Q: The target is a pathogenicity island protein from Flavobacteriaceae, possibly a single domain of it: MYKITAKDIKQFLFNEDNGFLIKYHTMDGIDLVLLDKLYDILEELKMDWKYKENVPKDILHYLMTVVPGLYHDLELYKDDEETYYIYNELIYNLSIAIEMCLNPDINDPHYNTPLKELGD

The starting nanobody, numbered sequentially, is: QVKLEESGGGSVQTGGSLRLTCAASGRTFIVAPMGWFRQAPGKEREFVSGINKLGTKTGYADSVKGRFTISRDNAKNTVDLQMNSLKPEDTAIYYCAAAKGVKLTSLISDYAYWGQGTQVTVSS

This is the structural model for those sequences.
């Protein structure tokens, strides 16, 4: 079966037309369809890495750009208090999901909790 | 994966009431504004009502203001449309939809997820 590559993640995040971070940076906001797909990518990576000692450095690099990238431009959205509040919560929850995606402890009581539910 | 399922449609006489429910599953209901659209035979799909995540902002098409009320129950993952004082011109297929952003909008192009629709028929 197809495995997610660093190139796939780079394209998902930074495609100049519709990349997840590009839309956010250009004031199109957090696209919820793309956010849903990001959670699916994270779930697949977590499953692929469950019993592995090491993860690809290039994939890890791109995953580590997401939360800082979102916080960097968060102030551009502050003109709508509701949007700003929702984005802060989405970014926080996404940070938890990325951490769990990388969690080496498969016996963590939350390990099998869907990543999108961890902030609930 | 986002899934939206409408229920509560049916036939009613003019002046009657119906309550539509949209059950949502997946991540979108948590943060997305939700809307109701309708499509009468031979017409384009049109905005009926919408509600933001918090339930603090609502919108209504002029044709339904004062007669329809939208509400949201985040604990049940549902959005309801209470339709009172129904008229024959309210006859349509009603669709639940979820927005692709977090701001409430009446623009159909801003909605990314759609239910299959439920028929509402209002007889004279």

A: All structures and outcomes here come from computation, not from binding measurements.

Q: The first variant makes V102P and Y113L in the binder's CDR3. V102 sits against target L32, T83, I86 and Y87, and Y113 against target V33. What happens?

A: It ranks far worse than the start, with no reliable pose. Proline may distort the loop at a hydrophobic contact, but the two changes are not separated.

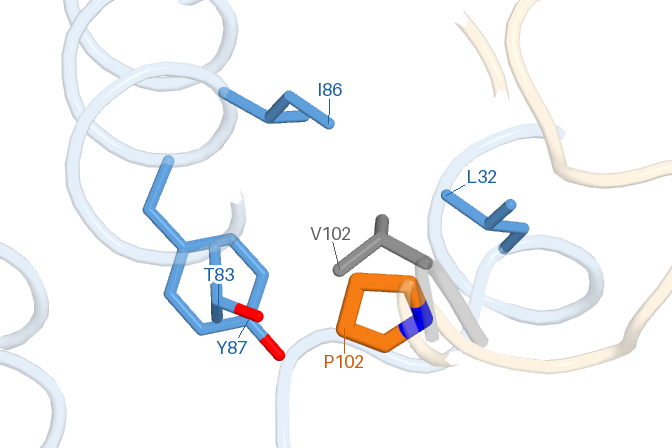
V102P near target L32, T83, I86 and Y87, with the old side chain gray, the new one orange and target residues blue. Only one of the repeated predictions is pictured each time, with dashes for its possible hydrogen bonds; a bond that most other predictions lack is treated as absent in the text.

Q: What about K57Q in CDR2 with G101D and K103M in CDR3? The lysines form salt bridges to target E82 and D80, respectively, while G101 grazes target I30 and L32.

A: Computed binding drops steeply, and the placement becomes uncertain. Removing two positive charges and adding a negative one probably suits this acidic surface poorly.

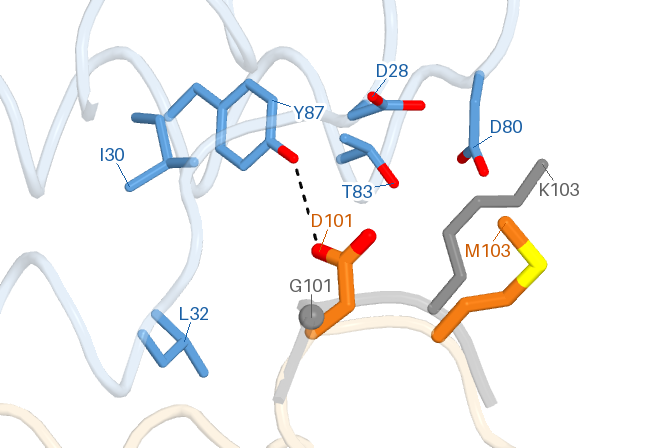
G101D and K103M with target I30, L32 and D80.

Q: Next come G26N and P33V in CDR1, plus K100S in CDR3. Binder G26 and P33 have no stable target contact, and K100 hydrogen-bonds to target L32, backbone to backbone.

A: This ranks far better and becomes the template for further changes. N26 hydrogen-bonds to target D36, S100 keeps the backbone bond, and binder V33 makes no lasting contact. Binder T28 now bonds to target D36 and rests on L35, and binder R27 meets target E117, though the K57 salt bridge and V102's packing on target L32 disappear. Better CDR1 anchoring may explain the gain, but no single change can be credited.

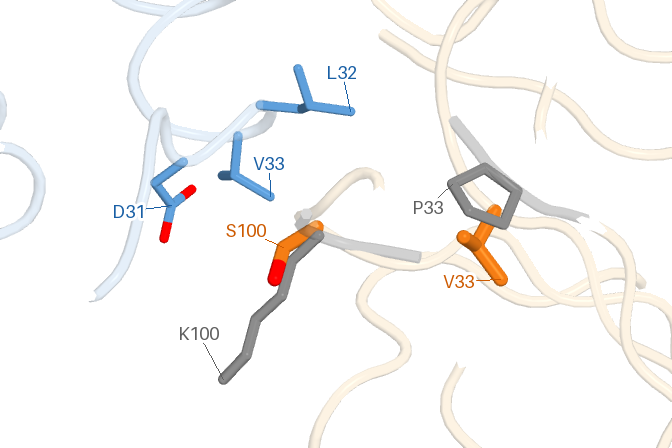
K100S and P33V, shown with target D31, L32 and V33.

Q: How does S100W fare, given that serine's backbone bond to target L32?

A: It is far inferior by the score, and no dependable pose emerges. The bulky ring may crowd the backbone pairing.

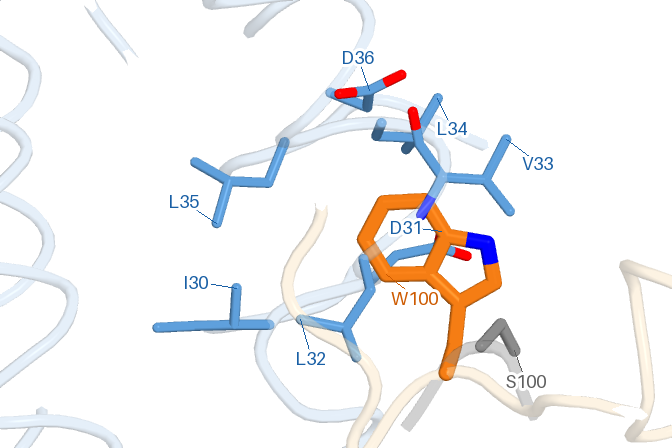
S100W beside target residues I30 through D36.

Q: And L54F in CDR2? The leucine lies against target E82 and makes a backbone hydrogen bond with it.

A: Predicted affinity is higher, so F54 joins the template. The backbone bond goes, but the ring touches target E82, Y85 and I86, probably covering more of the helix's nonpolar face.

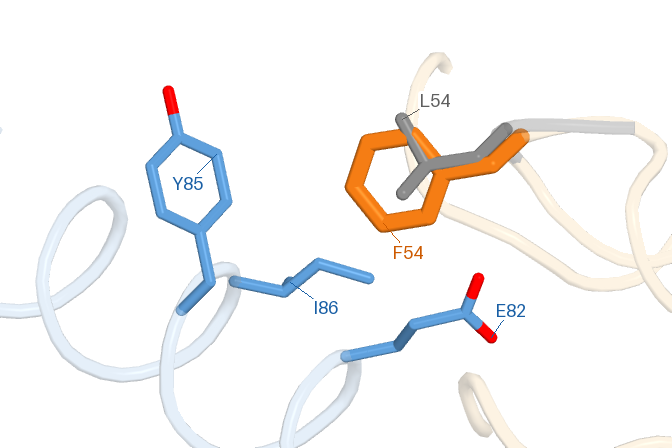
L54F with target E82, Y85 and I86.

Q: What does K103N do, where the lysine pairs with target D80?

A: Computed binding goes down sharply. The pose shifts, leaving N103 just brushing target G119. Binder F54 loses target Y85, and binder R27 loses a salt bridge to target D120. The lysine's charge and reach may help orient the nanobody.

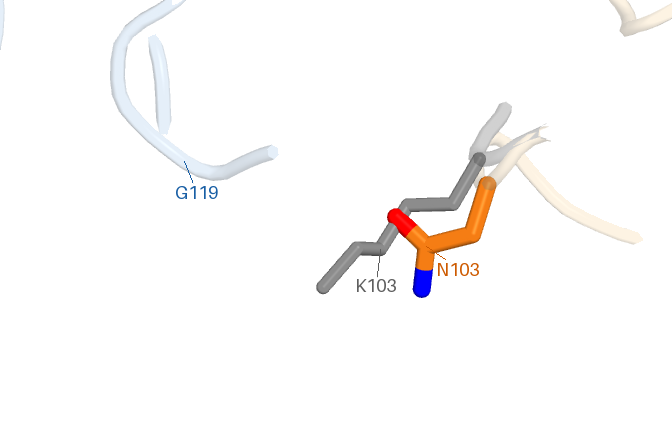
K103N and target G119.

Q: Now take T28S, S100L and A112E. T28 contacts target L35 and hydrogen-bonds to D36, S100 bonds to target L32, and A112, in CDR3, skims target V33.

A: The combination is computed to be highly unfavorable, with no trustworthy pose. Lost threonine packing, a branched side chain at 100 or added negative charge could each contribute.

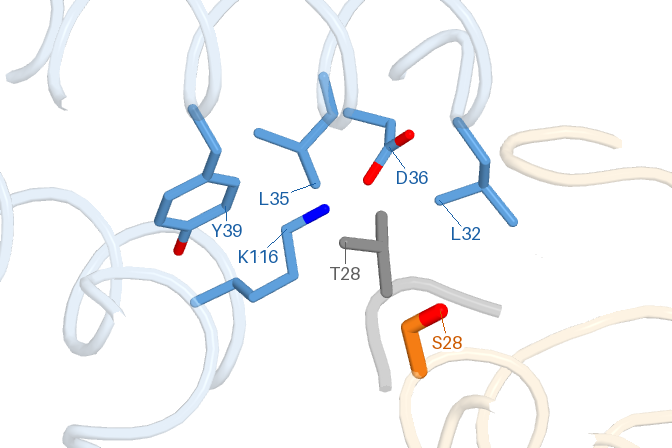
T28S among target L32, L35, D36 and Y39.

Q: What of T56F with S100G? T56, in CDR2, hydrogen-bonds to target E82, and S100 holds the backbone link to target L32.

A: The variant ranks far worse and cannot be placed with confidence. Phenylalanine lacks the bonding hydroxyl and glycine may loosen CDR3, so either could be responsible.

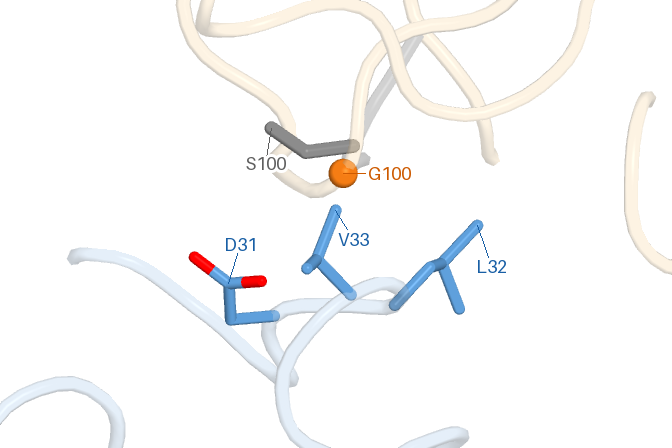
S100G next to target D31, L32 and V33.

Q: And S100P alone, at that same link to target L32?

A: Predicted affinity is much lower. The nanobody docks differently, with P100 against target Y85. Proline has no backbone NH and restricts the chain's shape, which probably disrupts the pairing.

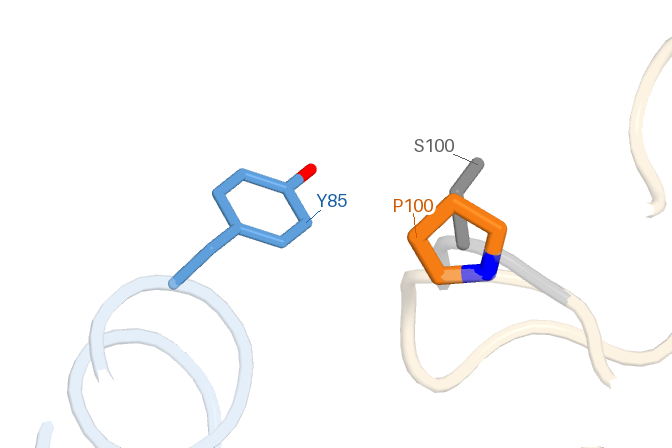
S100P and target Y85.

Q: How about F54I, replacing the ring that rests on target E82, Y85 and I86?

A: By the score it is far inferior. I54 touches only target E82, and binder T56 loses its bond to that residue. A shorter, branched side chain apparently cannot span the patch.

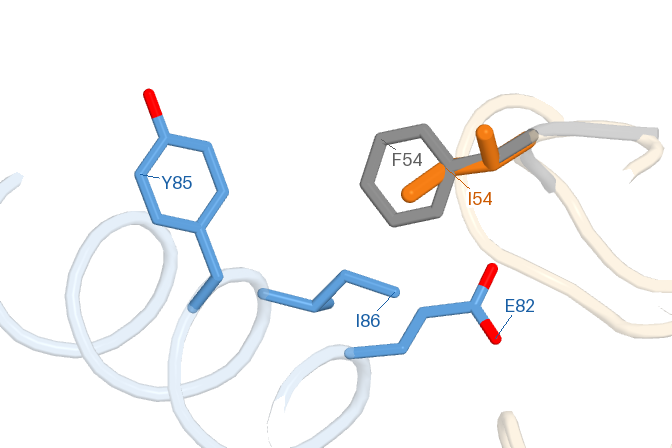
F54I alongside target E82, Y85 and I86.

Q: Consider S100R with Y113G. S100 bonds to the backbone of target L32, and Y113 by now only grazes target V33.

A: Computed binding goes up, and the template takes both changes. R100 keeps the backbone bond, lies along target D31 and V33, and forms a salt bridge with D31, despite the positive target K23 nearby. G113 has no stable contact. The arginine's contacts plausibly explain the gain, though removing the tyrosine may matter too.

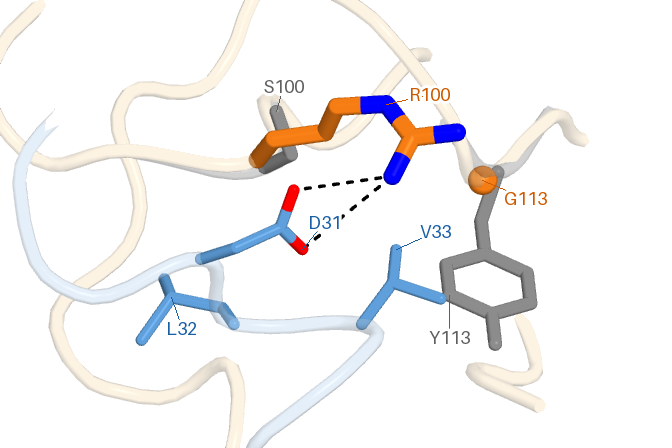
S100R and Y113G with target D31, L32 and V33.

Q: What follows from N26T and T28A? Both old residues hydrogen-bond to target D36, and T28 also leans on it and on L35.

A: This ranks worse and adopts another pose, where T26 has no lasting contact and A28 barely reaches target T83. Losing both bonds probably unseats CDR1.

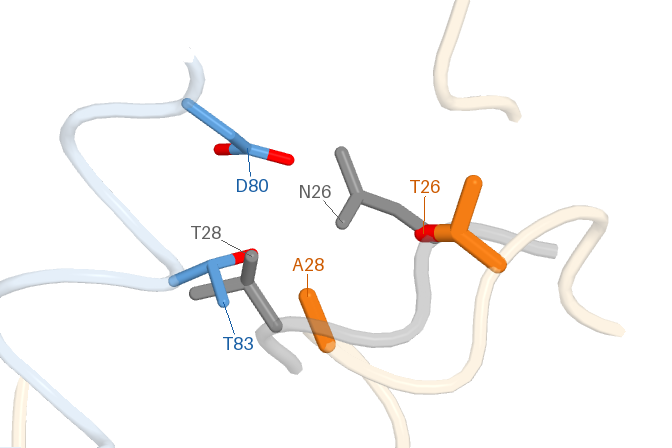
T28A and N26T with target D80 and T83.

Q: And K53G with F54Y? K53, in CDR2, touches target I86, while F54 covers target E82, Y85 and I86.

A: The pair is computed to be strongly unfavorable. G53 loses the contact. Y54 keeps target I86 and hydrogen-bonds to E89, but no longer packs against E82 or Y85. The new bond seemingly cannot repay the lost packing, though neither change is isolated.

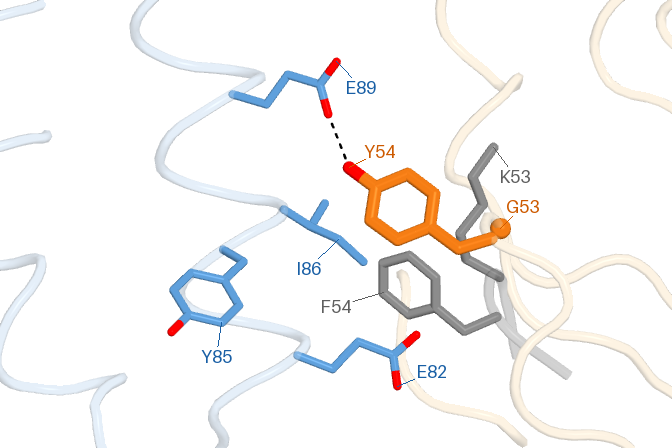
F54Y and K53G with target E82, Y85, I86 and E89.

Q: What about F29H with V102I? F29, in CDR1, nestles against target L32, V33 and D36, and V102 against target T83, I86 and Y87.

A: Predicted affinity is lower. I102 keeps the valine's partners, but H29 makes no stable contact, and binder Q1, R27 and T28 lose contacts with target D36, E117 and L35, respectively. That suggests the more polar histidine unsettles CDR1, without ruling out an effect of I102.

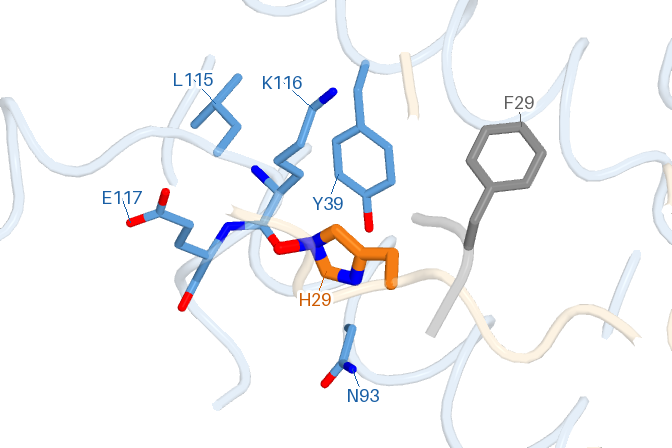
F29H, shown with target Y39, N93, K116 and E117.

Q: Then N26G, V31A and R100K? N26 bonds to target D36, and V31, in CDR1, fits against target L32, I86 and L90. R100 contacts target D31, L32 and V33.

A: It ranks far worse. G26 only brushes target K116, and A31 loses its packing. K100 retains target L32 and V33 but not the D31 salt bridge. Binder R27 moves from target E117 to D36, while binder T28 loses its grip on target L35 and its bond to D36. Several losses probably add up.

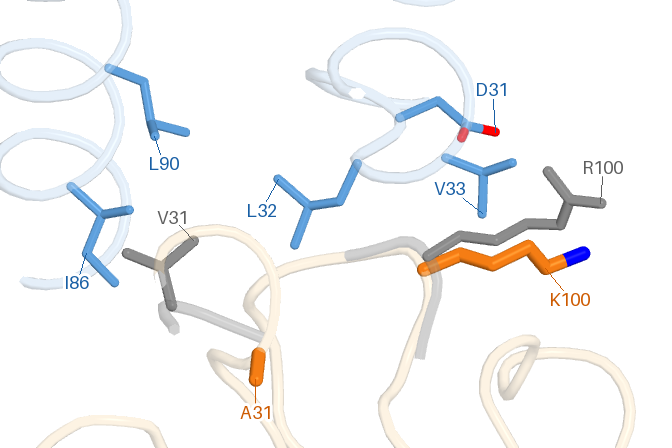
R100K and V31A with target D31, L32, V33, I86 and L90.

Q: Which design is best overall?

A: The template carrying G26N, P33V, L54F, K100R and Y113G, which ranks far better than the start and has a confidently predicted interface: QVKLEESGGGSVQTGGSLRLTCAASNRTFIVAVMGWFRQAPGKEREFVSGINKFGTKTGYADSVKGRFTISRDNAKNTVDLQMNSLKPEDTAIYYCAAARGVKLTSLISDYAGWGQGTQVTVSS

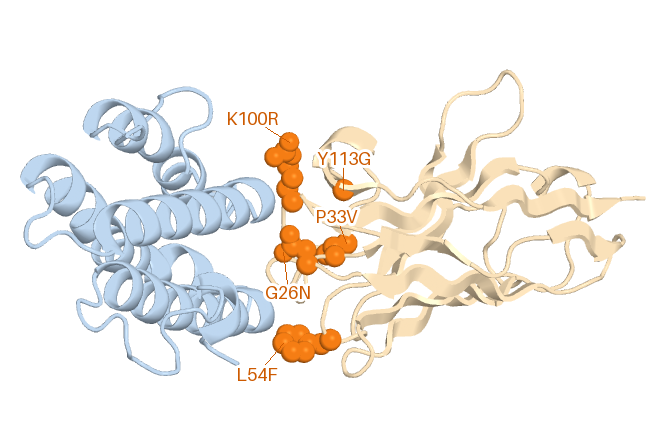
The final complex, with the target pale blue, the binder pale orange and side chains that differ from the start as orange spheres.

Q: What does this target want from a binder?

A: The predictions favor hydrophobic side chains at binder F29, V31 and V102, covering target L32, V33, I86, Y87 and L90, and phenylalanine at 54 across target Y85 and I86. Around these they favor hydrogen-bond donors: binder N26 and T28 for target D36, and binder N52 and T56 for target E82. Position 100 should keep its backbone bond to target L32, with arginine also reaching target D31. Lysine at 103 appears worth keeping, although its salt bridge is not evident in the final model.

The predictions disfavor tryptophan or proline at 100, isoleucine at 54 and asparagine at 103. Less certainly, since these changes come in groups, they argue against shrinking the packing residues, removing the donors or adding negative charge to CDR3.